User: What is the target, and where does the binder sit?

Expert: It is the alpha subunit of integration host factor, a bacterial DNA-bending protein. The site is a largely hydrophobic surface of helices and strands, edged by polar residues. Every structure and binding outcome here is a model's prediction, and none comes from an experiment.

User: The target sequence is: MNLSNLTRRELAEAIAERLGFSQSSCADIVDSVFDTMKQTLLAGEPIKIVHFGTFSVRSKSSRNGRNPRTGEAITIKKRQTVGFRPSRQLREEINR

The starting three-helix minibinder is: HNLTPEERADQTMEEHLQLFEAGLEIIKEAALAEGDPEEAQGFIDQMVLLFGATMAKFQKMGKEFPKEGEKYMKLALEAFIKALKEVQ

Modelled complex:
Amino acid sequence: MNLSNLTRRELAEAIAERLGFSQSSCADIVDSVFDTMKQTLLAGEPIKIVHFGTFSVRSKSSRNGRNPRTGEAITIKKRQTVGFRPSRQLREEINR
Amino acid sequence: HNLTPEERADQTMEEHLQLFEAGLEIIKEAALAEGDPEEAQGFIDQMVLLFGATMAKFQKMGKEFPKEGEKYMKLALEAFIKALKEVQ
């Protein structure tokens, strides 16, 4: 069985089996929490967890580059990434 | 009796917490069973993502119901820290 990462469906199925909840109810909640995370971060609102850290979105500017195969100029598109920044307290616990 | 809005929010957040705790344990068990450190780190990263997603949901619901939101964010954090220590 390939278990390198669980898909949302695999996670929902395992949760439903463990809790005795319906598959559809668990899938709806799993989708809801991830969709809420996406919507919150895309709106520019960080997810701050006291004494643990912050999830936030970082934007990178567009920049120019070259197609290495053809030499043709290309624009490297602006990307948004999700970052996690540990709190000072968490960093201190990790370094013990 | 009919639930107040606050009691309904508490019930909804409790359901989310139960699902979070179960999902966290499932992913933790996968991480502990994985012998390859890179694959185990992938499951640990998934634990962090599930936690962040759950906290985002409680943060959103906590805008209307701040007492309940704070309560369940603390409970989720406690559960997450416990599970994280077990995989390190």

What does the binder mutation F43Y do?

Expert: Phe43, in helix 2, rests against target Ser4 and Asn5. With tyrosine, computed binding goes up, making this the current lead, on which later designs build until one outranks it. Tyr43 keeps the Asn5 contact, and binder Lys85 gains a salt bridge to target Glu93. A hydroxyl may suit the polar loop around Asn5.

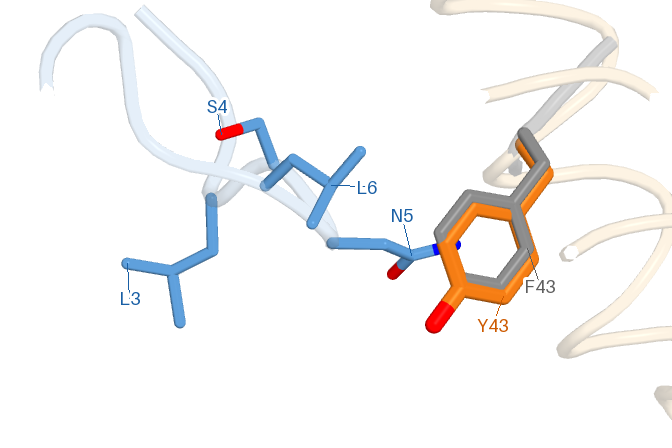
F43Y beside target Ser4 and Asn5, with the old side chain gray, the new one orange and target residues blue. In every panel, a dashed line is a polar contact in that particular model; only those that persist from model to model count as bonds in the text.

User: What about L19A, A22S and A56S?

Expert: Binder Leu19 touches target Ile15, Cys26, Ile29 and Val30; Ala22 meets target Ile15 and Leu19; Ala56 meets target Thr36, Met37 and Ile47. The design ranks worse and has no reliable placement. Less hydrophobic surface is a plausible cause.

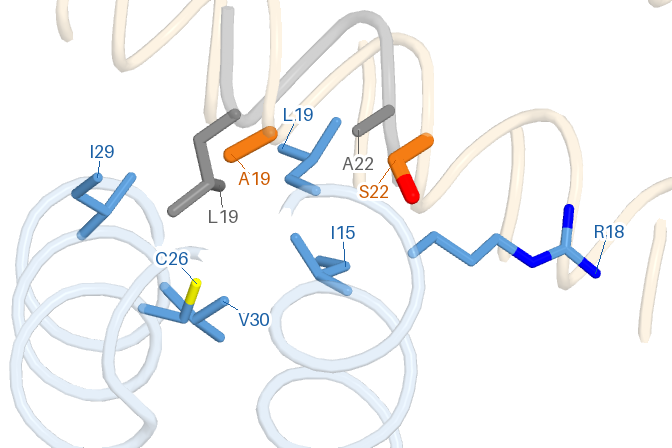
L19A and A22S near target Ile15, Leu19, Cys26 and Ile29.

User: And V48A, A53L and I81H?

Expert: Val48 contacts target Phe55, Ala53 nestles against target Val33, Phe34 and Met37, and Ile81 grazes target Phe52 and Leu90. This is a far poorer predicted binder, with its position unresolved. Leucine may crowd position 53, though any of the mutations could contribute.

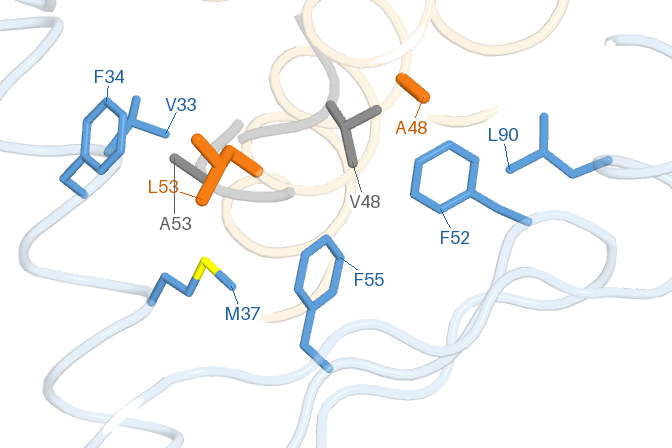
A53L and V48A with target Val33, Phe34, Met37 and Phe55.

User: How do I26F, K57Y and K60Y fare?

Expert: Ile26 lies against target Ala14, Ile15 and Arg18. Both lysines touch target Thr36, and Lys57 also meets target Val33 and hydrogen-bonds to Ser32. Computed binding goes down sharply. No dependable complex emerges, but the aromatic rings may be too bulky here.

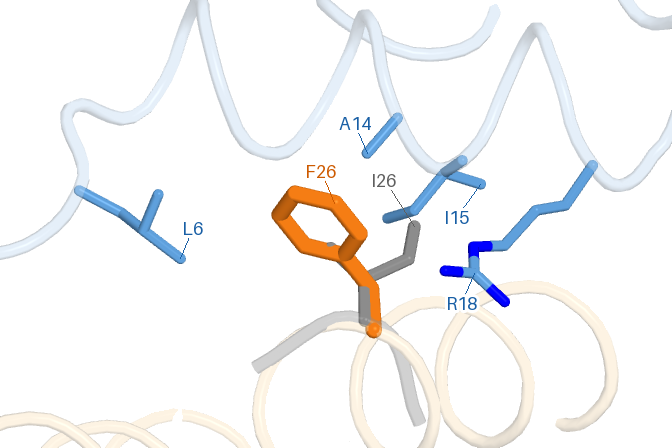
I26F beside target Ala14, Ile15 and Arg18.

User: What happens with H16N and E29M?

Expert: His16 touches target Ile29, and Glu29 forms a salt bridge with target Arg18. The design is predicted to bind worse. Its contacts are uncertain, but uncharged methionine cannot make that bridge, which may matter.

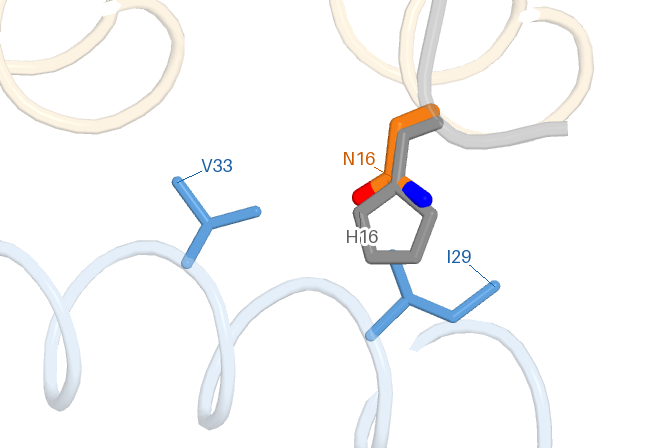
H16N near target Ile29 and Val33.

User: What do A53W and L77Y do?

Expert: Ala53 faces target Val33, Phe34 and Met37, while Leu77, in helix 3, touches target Phe52. The design ranks far worse and cannot be placed with confidence. Tryptophan may overfill the space that holds alanine's methyl group, though its effect cannot be separated from the tyrosine's.

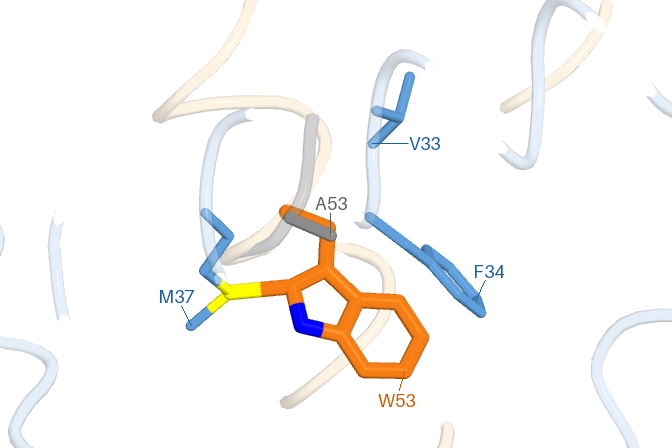
A53W with target Val33, Phe34 and Met37.

User: And G23S alone?

Expert: Gly23, in helix 1, only brushes target Leu11 and Ile15. Serine ranks worse, leaving no trustworthy pose. Even a small polar side chain may fit poorly so close to these hydrophobic residues.

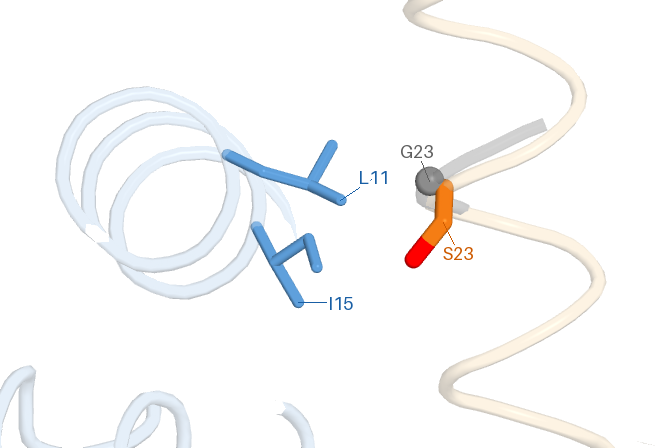
G23S near target Leu11 and Ile15.

User: What about E39K, V48I and A56Y?

Expert: All three lie in helix 2. Glu39 makes a backbone hydrogen bond to target Asn5, Val48 touches target Phe55, and Ala56 meets target Thr36, Met37 and Ile47. The design is a better predicted binder and becomes the current lead.

Lys39 now touches target Ser4, with a backbone hydrogen bond there. Ile48 reaches target Phe84 as well as Phe55, and Tyr56 keeps alanine's neighbors while hydrogen-bonding to target Thr40. Among the shifts elsewhere, binder Gln59 gains a hydrogen bond to the backbone of target Val50, and binder Lys63 loses its salt bridge to target Glu45. Fuller packing against the phenylalanines may help, but no mutation can be credited alone.

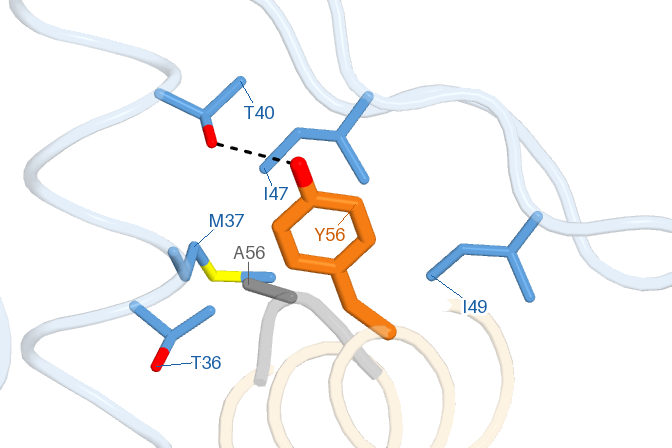
A56Y among target Thr36, Met37, Thr40 and Ile47.

User: How do E25F, A40Q and Q59M fare?

Expert: Glu25 grazes target Arg18, Ala40 has no consistent partner on the target, and Gln59 hydrogen-bonds to the backbone of target Lys48 and Val50. The design is expected to be a much weaker binder. Phe25 lies against target Arg18, whose salt bridge with binder Glu29 disappears. Met59 touches target Ile49 but cannot replace glutamine's hydrogen bonds, and binder Leu49 loses target Ile74. The lost polar links probably outweigh the new packing.

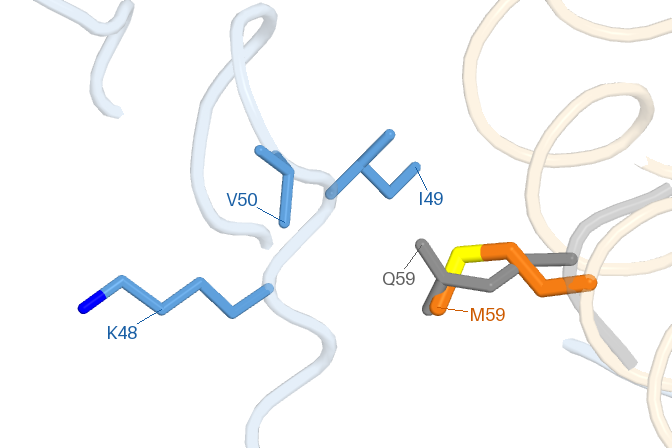
Q59M beside target Lys48, Ile49 and Val50.

User: What does E25H do by itself?

Expert: Glu25 again starts in only marginal contact with target Arg18. Computed binding goes down. His25 rests on that arginine and hydrogen-bonds to it, but the bridge from binder Glu29 again vanishes, as does the contact between binder Leu49 and target Ile74. A ring at position 25 may compete with Glu29 for the arginine, and removing a nearby negative charge may also cost something.

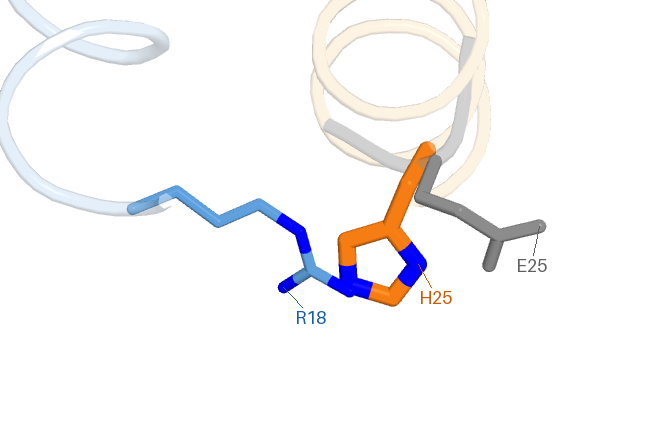
E25H next to target Arg18.

User: And D45N, L49I and Y56A?

Expert: Asp45 touches target Pro68, and Leu49 spans target Phe34, Phe55, Thr70 and Ile74. Tyr56 meets target Thr36, Met37 and Ile47 and hydrogen-bonds to Thr40. This design ranks worse. Asn45 has no lasting contact, binder Ile49 keeps only target Phe34, and Ala56 no longer reaches target Thr40. Binder Gln59 also loses its hydrogen bonds to the target backbone. Thinner contact along helix 2 is a likely cause.

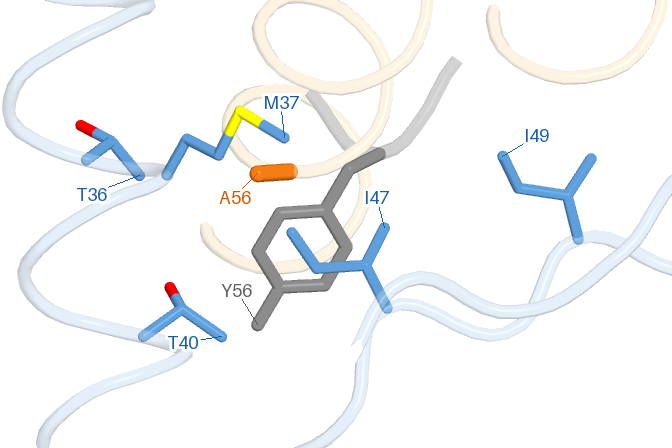
Y56A with target Thr36, Met37, Thr40 and Ile47.

User: What happens with L19V and F80I?

Expert: Binder Leu19, in helix 1, lies against target Ile15, Cys26, Ile29 and Val30, and Phe80, in helix 3, meets target Phe52. Computed binding goes up greatly, so this is now the current lead. Val19 keeps target Ile15 and Ile29, and Ile80 stays on target Phe52. Binder Leu77 regains Phe52 too, and binder Lys85 forms a salt bridge with target Glu93. Smaller side chains that remain strongly hydrophobic may let the helices seat more comfortably, though the share of each mutation is unknown.

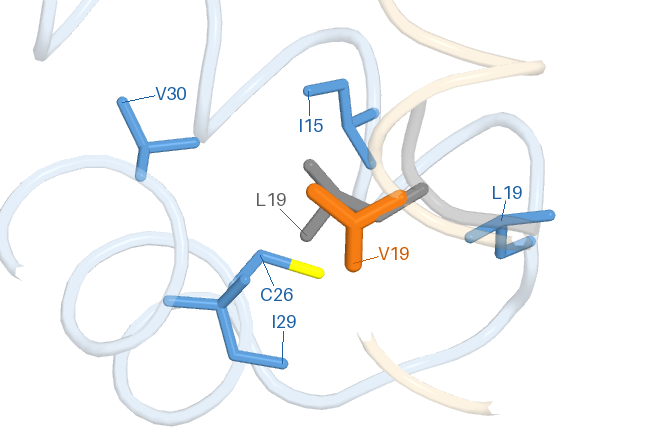
L19V near target Ile15, Cys26, Ile29 and Val30.

User: What about G52Y, A53W and Y56L?

Expert: Gly52 skims target Met37, Ile49 and Phe55, and Ala53 faces target Val33, Phe34 and Met37. Tyr56 touches target Thr36 and Ile47 and hydrogen-bonds to Thr40. The design is predicted to bind far worse, and its placement is unclear. Large rings at adjacent positions that held tiny residues could push helix 2 off the target.

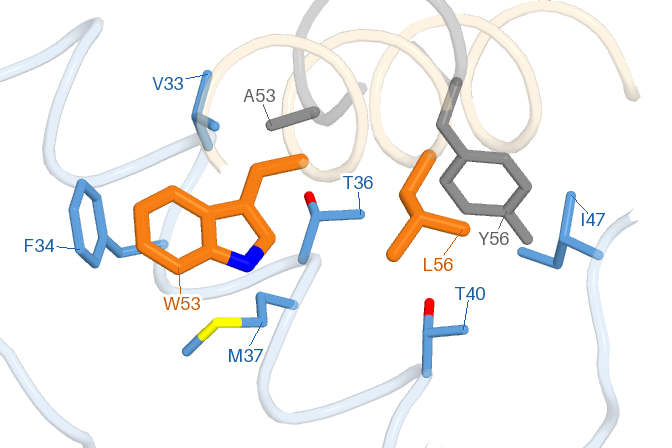
Y56L and A53W with target Val33, Phe34, Met37, Thr40 and Ile47.

User: How do E15K, D45N and Y56A fare?

Expert: Glu15, in helix 1, just reaches target Ile29, and Asp45 now has no stable target contact. Tyr56 still meets target Thr36 and Ile47 and hydrogen-bonds to Thr40. The design ranks better and takes over as the current lead.

Lys15 lies along target Phe21 and Ile29 and hydrogen-bonds to Ser25, which suits lysine's long carbon chain and polar tip. Asn45 finds no partner, Ala56 touches target Met37 and Ile47, and binder Lys57 picks up target Thr36. D45N and Y56A also appear in an earlier design that ranks worse, so Lys15 is a plausible contributor. That design includes L49I and builds on a different lead, however, so the comparison does not isolate it.

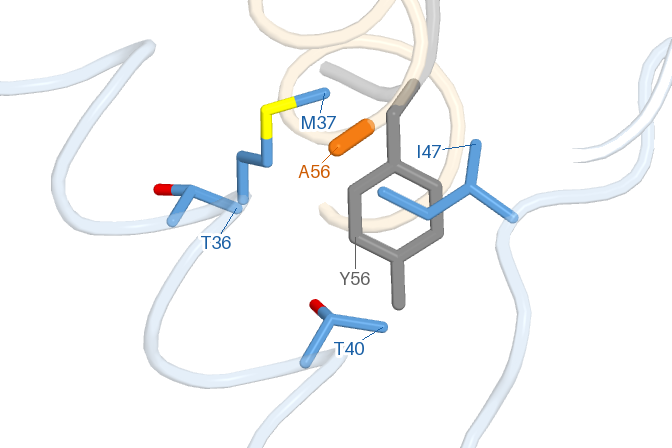
Y56A beside target Thr36, Met37, Thr40 and Ile47.

User: And T54W with A56L?

Expert: Thr54 lightly touches target Val33, and Ala56 meets target Met37 and Ile47. The result is a poorer predicted binder. Trp54 spreads over target Ile29, Val30, Val33 and Phe34, and Leu56 adds target Thr36 and Thr40. Yet binder Lys57 loses target Thr36, and Gln59 loses its hydrogen bond to the backbone of target Lys48. The added bulk may disturb neighboring interactions that are worth more than the new ones.

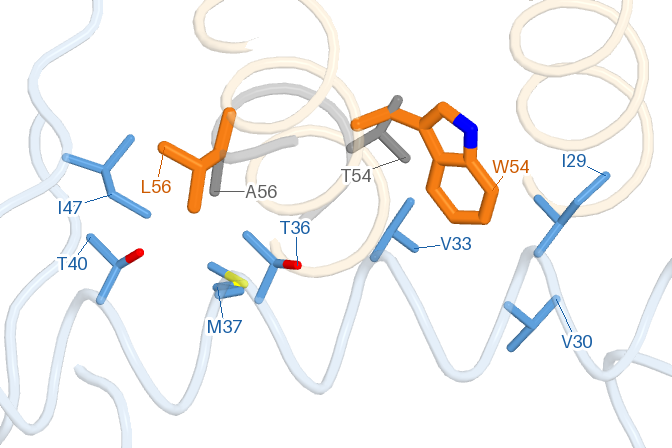
A56L and T54W near target Ile29, Val33, Thr36, Met37 and Ile47.

User: What does Q46M do?

Expert: Gln46, in helix 2, rests against target Asn5 and Leu6 and hydrogen-bonds to the Leu6 backbone. With methionine, the design is expected to be a weaker binder. Met46 touches target Leu6 and Leu11 but lacks the amide for that bond, which suggests that the bond matters more here than extra hydrophobic contact.

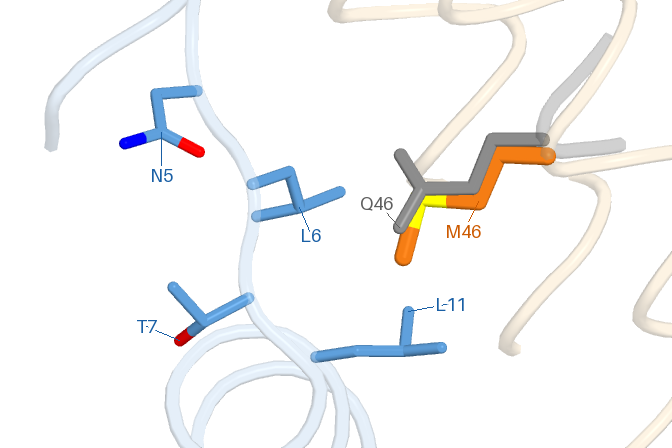
Q46M beside target Asn5, Leu6 and Leu11.

User: And A53Y?

Expert: Ala53 sits against target Val33, Phe34 and Met37. Computed binding goes down steeply. Tyr53 touches the same residues, but binder Leu50 loses target Phe34, and the hydrogen bonds from Lys15 to target Ser25 and from Gln59 to target Lys48 disappear. The ring probably wedges the surfaces apart. This single mutation agrees with the combined designs that enlarge position 53, all of which rank far worse.

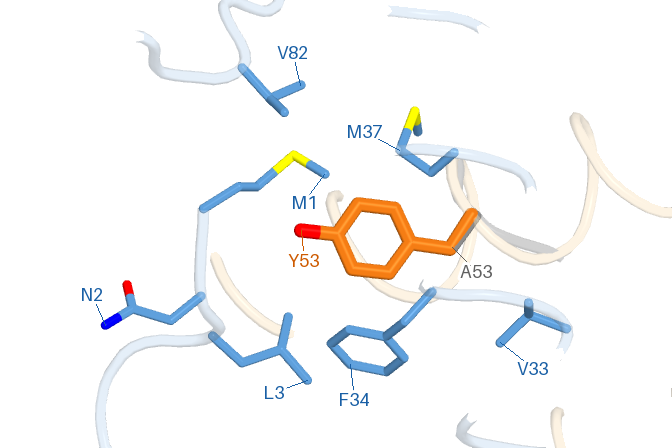
A53Y with target Val33, Phe34 and Met37.

User: Which design is best overall?

Expert: It is the lead obtained with E15K, D45N and Y56A, which ranks far better than the start and has a confidently predicted interface. It carries E15K, L19V, E39K, F43Y, D45N, V48I and F80I, with position 56 back at its original alanine.

Its sequence is: HNLTPEERADQTMEKHLQVFEAGLEIIKEAALAEGDPEKAQGYINQMILLFGATMAKFQKMGKEFPKEGEKYMKLALEAIIKALKEVQ

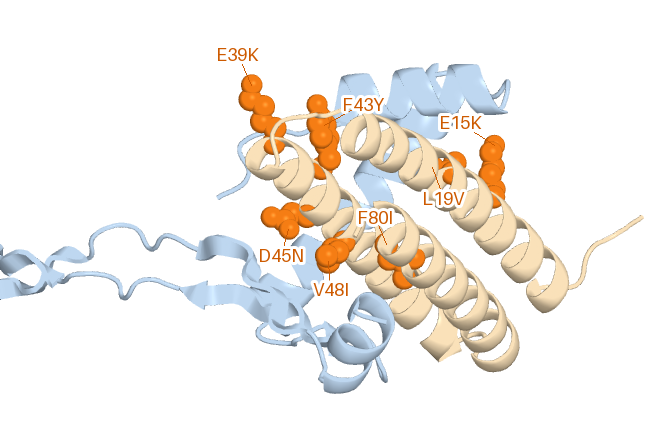
The whole final complex, with the target pale blue, the binder pale orange and the side chains that differ from the start as orange spheres.

User: What does this target want from a binder?

Expert: The predictions favor a closely fitted hydrophobic face. In helix 1, Val19, Ala22, Ile26 and Ile27 cover the patch around target Leu11, Ile15 and Ile29. In helix 2, Ile48, Leu50 and Phe51 meet target Phe55, Phe34 and Phe52, respectively. Helix 3 gathers aliphatic Leu77, Ile80, Ile81 and Leu84 around target Phe52.

Around that face, they favor polar side chains with specific partners. Gln46 and Gln59 hydrogen-bond to the target backbone, Lys15 and Lys57 reach target Ser25 and Ser32, and Glu29 and Lys85 pair with target Arg18 and Glu93. Tyrosine is preferred to phenylalanine at binder position 43.

They argue against bulk at binder position 53, serine in place of Gly23, rings at position 25, and methionine in place of those glutamines. Position 56 is less clear-cut, since both alanine and tyrosine occur in leads. Overall, predicted binding is best when hydrophobic side chains fit the available space and leave the surrounding polar links intact.